# Substitutions in a minibinder against a C-type lysozyme inhibitor domain-containing protein

Target sequence: MNQVTAFGIAALCSASAAATDLTIHLKGNEPVKRMTVQFQCDAQATAMGLPSGVFAVEYLNGAGNHLAVVPVKENSMIFVTVPSGSGAKYASAQYTWWDAGSRGTTFASDFPGLKGSSSCHRVK

Starting binder, 94 residues: SIIRYRPAGDDVEFDEDGRAELVLEDGSVVTAELRDDGRLIVEVDSPLSPEILEFIRAAYQAAARRRGEPSIFGALAAEAIELESEDERRRLRQ

Predicted complex (target, then binder):
């Protein structure tokens, strides 16, 4: 868990240089809204590439998109929404991030040789 | 389908103008432009999908290598990625 980003954002002195290396221009006019949620997962998650401690997932909604940004193997991976019967389910490659709110959250891999799932929960 | 998922390890190749494209099965186009200042701009005609995300990741890796940057490990740090609608792009870039 890093609270430095919250303080650093408030003290932004980015007048000299843009920090953005990648910009994705989406088709659609609605602004993209961001919401950050902290999670912690069981030991299986670390074996699958998630951080071992508390980490942030960023949910992004707007411009025709519903996304989750999940740190997998030290990379921010963008997950896209997919149909689910309940909760919010997202996919990126062979990974699944399924946030069912109070019923819990699941991170799963369907990669050959790395199949499995992990339980996660929101941290207050 | 004329678009195939890339095998693991495939790279995106930019042309001499710094551009690359992905044409999807439904005819949608994703374009990537590596700017002279080292920024990567991606234009997407459809909602993001796993296939589009794989292209974007590969393009970002290729851009980092072309710029001589040492590490793909931090290539997609959350704070280095901007997602912009057309209205936000016009407003934020002014």
């Amino acid at each position: 868990m890093n609270q430095v980003t919250a303080f650093g954002i408030a003290a932004l002195c980015s007048a000299s240089a843009a920090a953005t290396d990648l910009t994705i221009h989406l088709k659609g006019n609605e602004p993209v809204k961001r919401m950050t949620v902290q999670f912690q997962c069981d030991a299986q998650a670390t074996a699958m590439g998630l951080p071992s401690g508390v980490f942030a997932v960023e949910y992004l909604n707007g411009a025709g998109n519903h996304l989750a940004v999940v740190p997998v193997k030290e990379n921010s991976m963008i997950f896209v929404t997919v149909p689910s019967g309940s909760g919010a389910k997202y996919a990126s490659a062979q990974y699944t991030w399924w946030d069912a709110g109070s019923r819990g959250t699941t991170f799963a891999s369907d990669f050959p040789g790395l199949k499995g799932s992990s339980s996660c929960h929101r941290v207050k | 389908s004329i678009i195939r998922y890339r095998p693991a390890g495939d790279d995106v190749e930019f042309d001499e103008d710094g551009r690359a494209e992905l044409v999807l099965e439904d005819g949608s186009v994703v374009t990537a432009e590596l700017r002279d200042d080292g920024r990567l701009i991606v234009e997407v005609d459809s909602p993001l999908s796993p296939e589009i995300l794989e292209f974007i990741r590969a393009a970002y890796q290729a851009a980092a290598r072309r710029r001589g940057e040492p590490s793909i490990f931090g290539a997609l740090a959350a704070e280095a990625i901007e997602l912009e609608s057309e209205d936000e792009r016009r407003r934020l870039r002014q």

The site on this C-type lysozyme inhibitor domain-containing protein centred on its L22–H25 strand, which paired with binder strand 3 on one side and strand 4 on the other. Binder helix 1 and the preceding loop covered hydrophobic target residues, including L22, I24, L26, L67, I78 and V80, while helix 2 met the target's G28–P31 loop.

All structures and binding outcomes here came from computation, not experiment. Each variant was built on the baseline, the best design up to that point. Residues belong to the binder unless assigned to the target.

## 1. A80→H, D87→Y

Per the model, A80→H with D87→Y probably left recognition of the target intact, and neither was kept. In the loop before strand 4, H80 retained alanine's backbone hydrogen bonding to target L22 but not to target D21. In helix 2, Y87 reached target P31 as well as N29, so a loss and a gain may have cancelled.

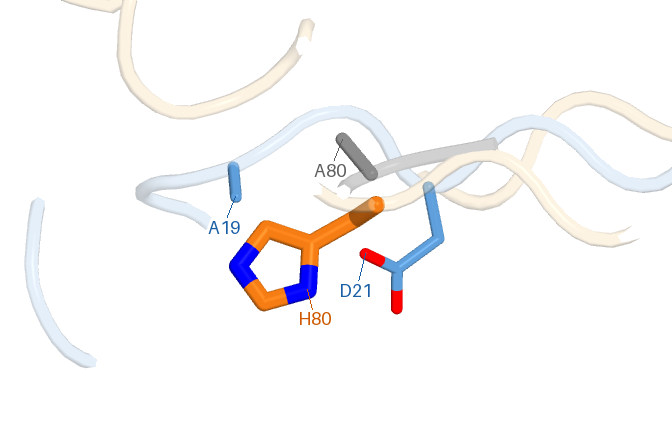
A80→H near target A19 and D21, with the old binder laid onto the new pose, the old side chain gray, the new orange and target residues blue. Only one of the repeated predictions is pictured each time, with dashes for its possible hydrogen bonds; the discussion ignores those that don't recur across predictions.

## 2. R39→M, E43→R

With R39→M and E43→R in strand 3, predicted binding held steady, and the baseline stood. M39 rested against target D21, which arginine had only grazed. R43 still touched target H25 but lacked glutamate's hydrogen bond, suggesting that this bond was dispensable or compensated.

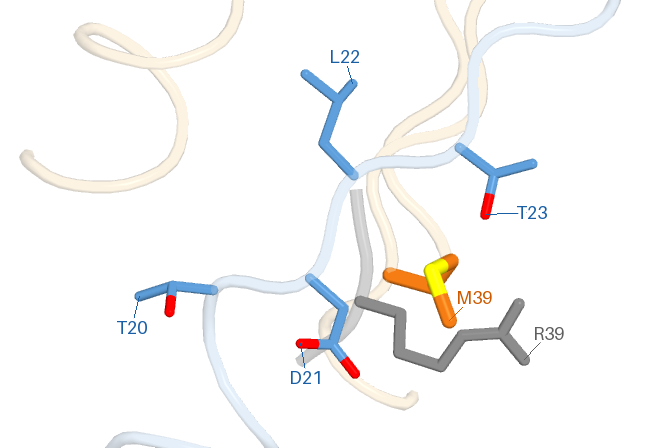
R39→M beside target T20 through T23.

## 3. L48→D, E84→L

Engineering in L48→D and E84→L made the binder a far looser predicted partner, and both were dropped. No reliable pose emerged. L48 had lain against target L26 and L67, where burying a carboxylate should be costly. E84 in strand 4 had contacted target T23 and H25, however, so its replacement could also have contributed.

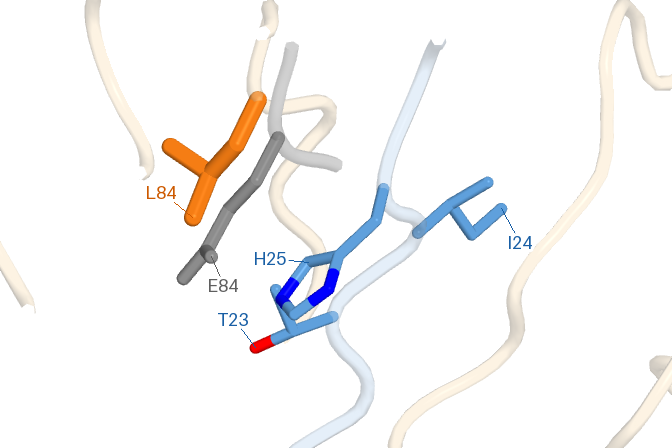
E84→L beside target T23, I24 and H25.

## 4. L83→I, D87→H

Carrying L83→I and D87→H, the binder was predicted to bind better and became the baseline. In strand 4, I83 kept leucine's contacts with target I24 and L60, added target L26 and I78, and hydrogen-bonded through its backbone to target R34. H87 extended from target N29 to P31, and E84 gained a hydrogen bond to target H25. Tyrosine at 87 had made similar contacts without net benefit, which hinted at a better fit for the β-branched isoleucine, though neither substitution was tested alone.

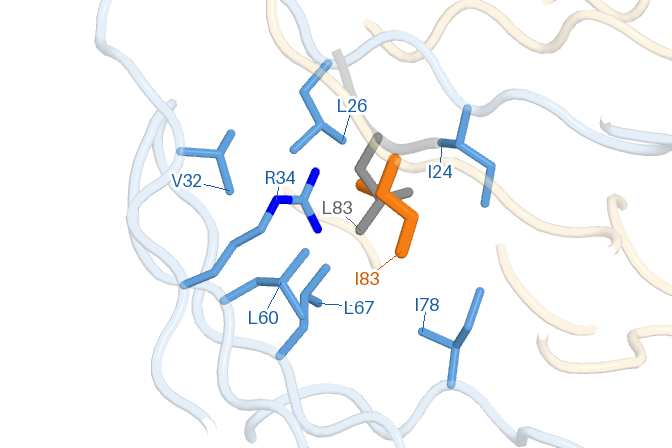
L83→I among target I24, L26, R34, L60 and I78.

## 5. V42→L, E79→L

The V42→L, E79→L variant's computed affinity was maintained, and it was not adopted. L42 preserved strand 3's backbone pairing and added packing against target L22 and I24. Loop residue 79, formerly brushing target A19, made a backbone hydrogen bond to target S76. E86 gained backbone pairing with target L26, while E84 lost its bond to target H25. The added contacts brought no evident advantage.

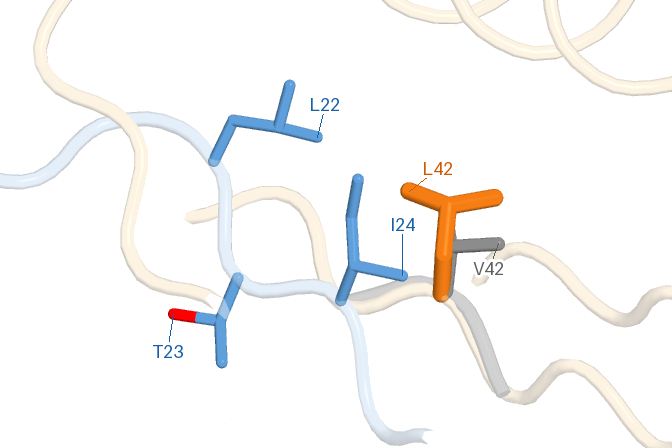
V42→L against target L22, T23 and I24.

## 6. I56→R, E82→I

The I56→R, E82→I variant was modelled as strongly affinity-lowering and was discarded. It could not be placed on the target with confidence. I56 in helix 1 had covered target L22 and I24, a greasy surface probably ill suited to arginine's charge. E82 had paired with the same target residues through its backbone, and its share of the loss remained unresolved.

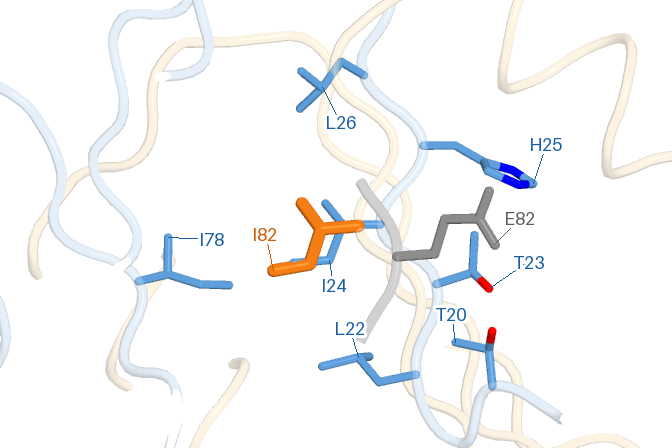
E82→I near target T20, L22, T23 and I24, with the variant laid onto the earlier design's pose.

## 7. A78→R, E82→A

According to the model, A78→R with E82→A probably preserved recognition, leaving the baseline unchanged. Loop residue R78 reached target P71 and turned a faint contact with target S76 into a backbone hydrogen bond. A82 kept the pairing with target L22 and I24, suggesting that the backbone mattered more here than glutamate's side chain. Elsewhere, E88 gained a salt bridge to target R34, and E84 let go of target H25.

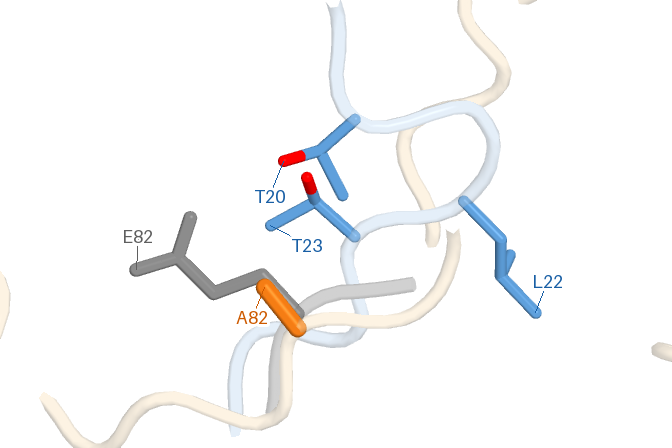
E82→A beside target T20, L22 and T23.

## 8. R39→N, I81→M, E84→Y

With R39→N, I81→M and E84→Y, modelled binding stayed level, and none was carried forward. N39 settled against target D21, and the longer M81 in strand 4 reached target I78 as well as L22. Y84 kept glutamate's packing and strand pairing but lost the hydrogen bond to target H25, so an acid seemed unnecessary there.

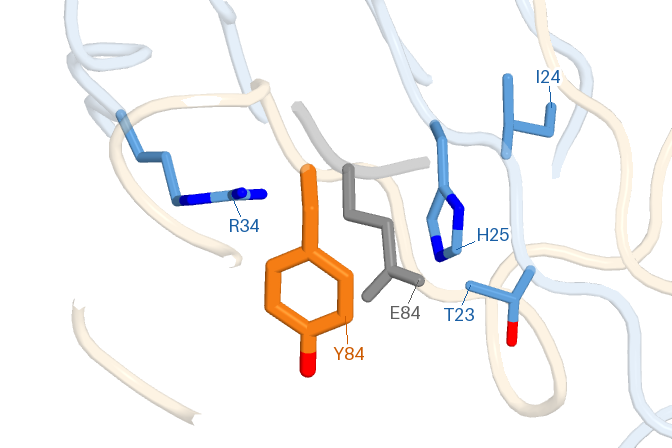
E84→Y near target T23, I24, H25 and R34.

## 9. E43→D, A75→L, L76→R

Introducing E43→D, A75→L and L76→R gave the target a tighter predicted partner, which became the baseline. The shorter D43 still hydrogen-bonded to target H25. Where A75 had hardly engaged, L75 packed against target L22 and I78 and paired with the backbone of target S76. R76 gave up leucine's contact with target L22 but added backbone hydrogen bonding with target S76. Moving the loop's hydrophobic side chain from 76 to 75 plausibly seated it better, although the three effects were not separated.

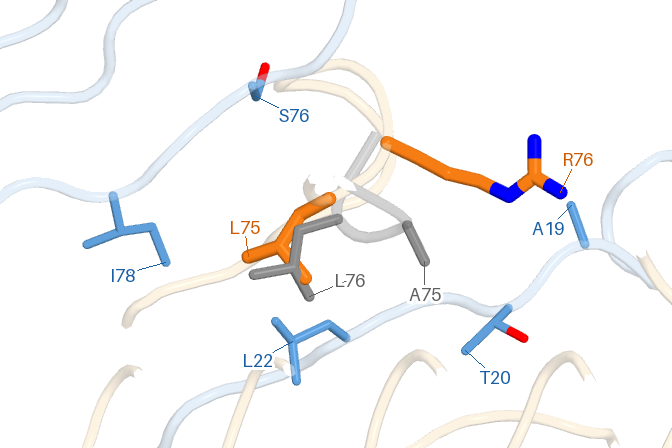
L76→R and A75→L near target T20, L22, S76 and I78.

## 10. L48→N, E69→L, I72→S

Carrying L48→N, E69→L and I72→S, the binder was expected to bind far worse and was set aside. N48 lost leucine's contacts with target L26, L67 and N65. In the later loop, L69 picked up target A19, and S72 lost a marginal contact with target N75. D45 and S46 now bonded to target N65, but P50, I56 and I83 each lost some packing, consistent with a wider loosening of the hydrophobic interface.

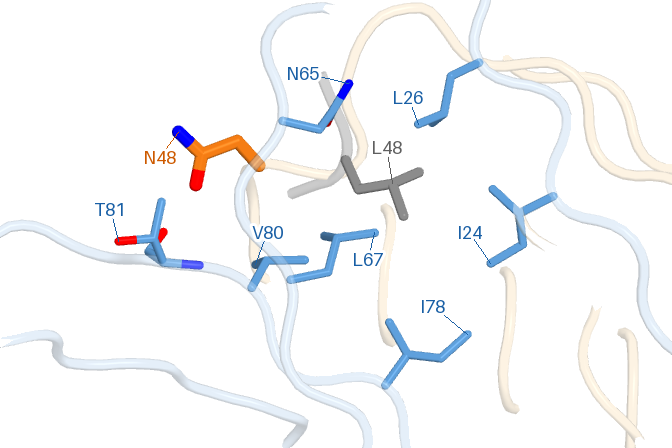
L48→N amid target L26, N65, L67 and V80.

## 11. L48→N, E69→L, F73→N

The L48→N, E69→L, F73→N variant's predicted affinity decreased, so the baseline stayed. N48 again left target L26 and L67 and only skimmed target V80, while P50 and I83 again lost packing. L69 found no stable partner, and N73 lost phenylalanine's contact with target K73. The repeated pattern suggested that even a neutral polar residue was a poor replacement for L48, though E69→L was also common to both variants.

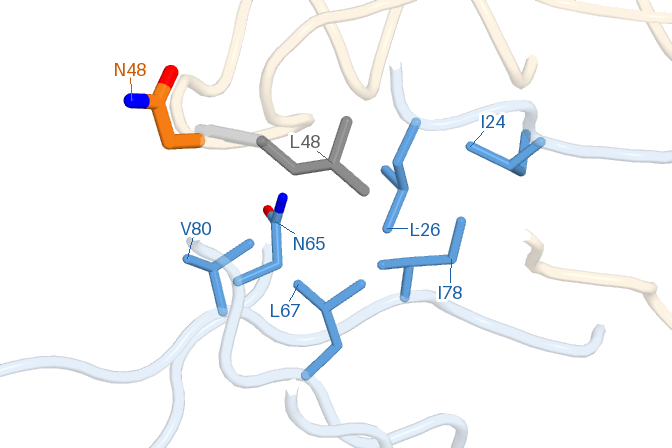
L48→N with target I24, L26, L67 and V80.

## 12. L53→Y, A80→G, E88→K

The L53→Y, A80→G, E88→K variant was computed to be sharply affinity-lowering and was rejected. In helix 1, Y53 held target I78 but lost target V80, perhaps because the ring fitted poorly. The more flexible G80 lost backbone pairing with target L22. In helix 2, K88 abandoned glutamate's contacts with target P31 and V32, possibly repelled by target R34. Any of these could have contributed.

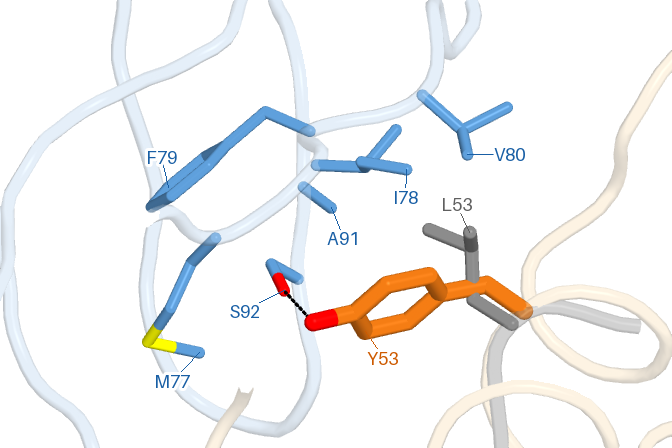
L53→Y near target I78, V80, A91 and S92.

## 13. R39→M, R76→E, A78→L

Per the model, R39→M, R76→E and A78→L together probably impaired recognition, and they were not kept. M39 lay against target D21, as it had in the neutral variant 2, which pointed toward the loop substitutions. Both E76 and L78 lost their positions' hydrogen bonds to target S76. Because those bonds involved backbone atoms, the charge reversal or added bulk may have shifted the loop.

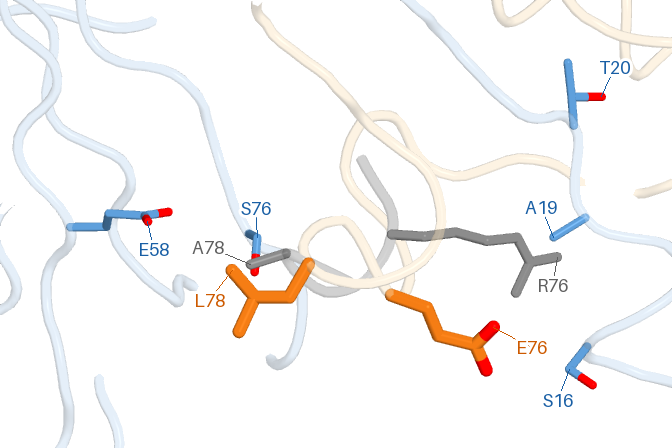
R76→E and A78→L near target A19, T20, E58 and S76.

## 14. F73→Y, A77→E

With F73→Y and A77→E, computed binding roughly matched the baseline, which was retained. Y73 exchanged packing against target K73 for a glancing contact with target N75, and E77 lost alanine's slight touch on target S76. New contacts from E69 to target A19 and T20 may have compensated.

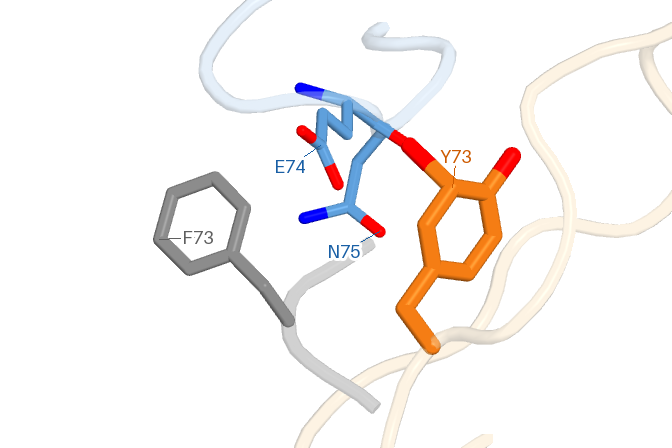
F73→Y beside target E74 and N75, with the old binder laid onto the new pose.

## 15. L75→F, A77→K

Building in L75→F and A77→K made the binder a tighter partner in the prediction, and it became the baseline. F75 made the same contacts as leucine, with target L22, I78 and S76, while K77 only brushed target E74 and S76. Elsewhere, R39 met target T20, I72 met target N75, and R57 hydrogen-bonded to target S92. The ring may have covered the hydrophobic surface more fully, or lysine may have complemented the acidic target E74; the contacts did not settle which.

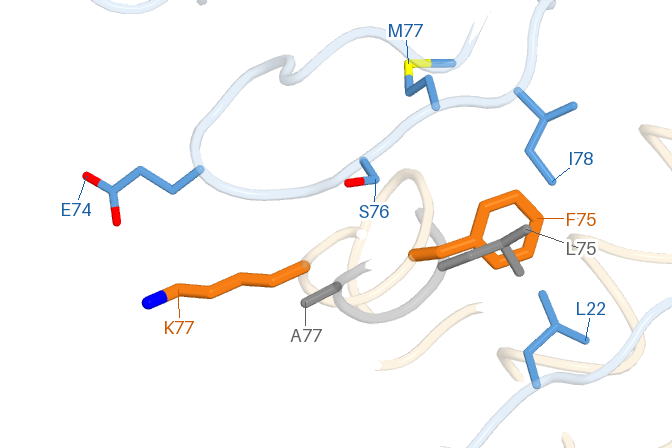
L75→F and A77→K near target L22, E74, S76 and I78.

## 16. L48→F, F75→L

Carrying L48→F and F75→L, the binder was predicted to bind far worse, and the baseline stood. F48 kept leucine's contacts and added target I24, while L75 kept phenylalanine's partners, so local contacts did not explain the drop. Farther away, R39, D43 and I72 lost packing. Since leucine at 75 had served in an earlier baseline, crowding by F48 was a reasonable suspicion, but the reversal may also have cost something.

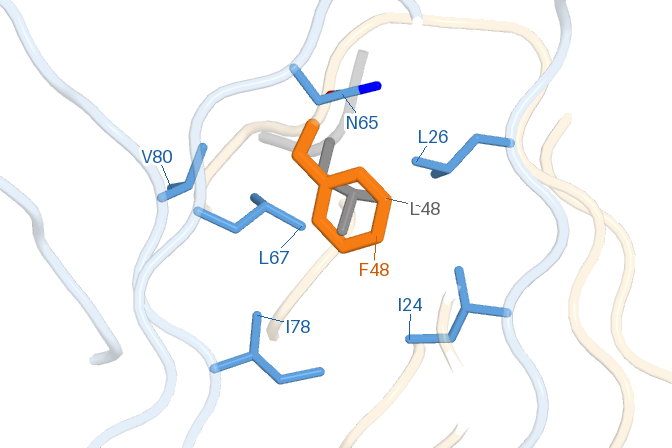
L48→F among target I24, L26, L67 and V80.

## The resulting design and what the target favored

The best design was variant 15, predicted to bind far better than the start. It carried E43→D, A75→F, L76→R, A77→K, L83→I and D87→H.

Final sequence: SIIRYRPAGDDVEFDEDGRAELVLEDGSVVTAELRDDGRLIVDVDSPLSPEILEFIRAAYQAAARRRGEPSIFGFRKAEAIEIESEHERRRLRQ

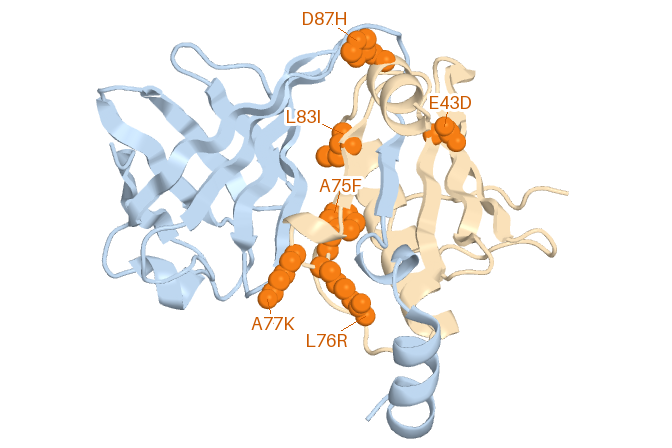
The whole final complex, with the target pale blue, the binder pale orange and side chains that differ from the start as orange spheres.

The predictions favored a binder that held the target's L22–H25 strand from both sides, through the backbones of residues 40, 42 and 44 and of 80, 82 and 84. Around this pairing they favored well-fitted hydrophobic side chains: L48 against target L26 and L67, L53 against target I78, I56 against target L22 and I24, and I83 against target I24, L26 and L60. The loop did best with a large hydrophobic residue at 75, over target L22 and I78, accompanied by R76, K77 and backbone bonds to target S76. Positions 39, 43, 82 and 84 each accepted some quite different side chains.

The changes to avoid, inferred from combined substitutions, were polar, charged or aromatic replacements for L48, charge at 56, and combinations that detached the loop from target S76 or loosened residues 53, 80 and 88 together.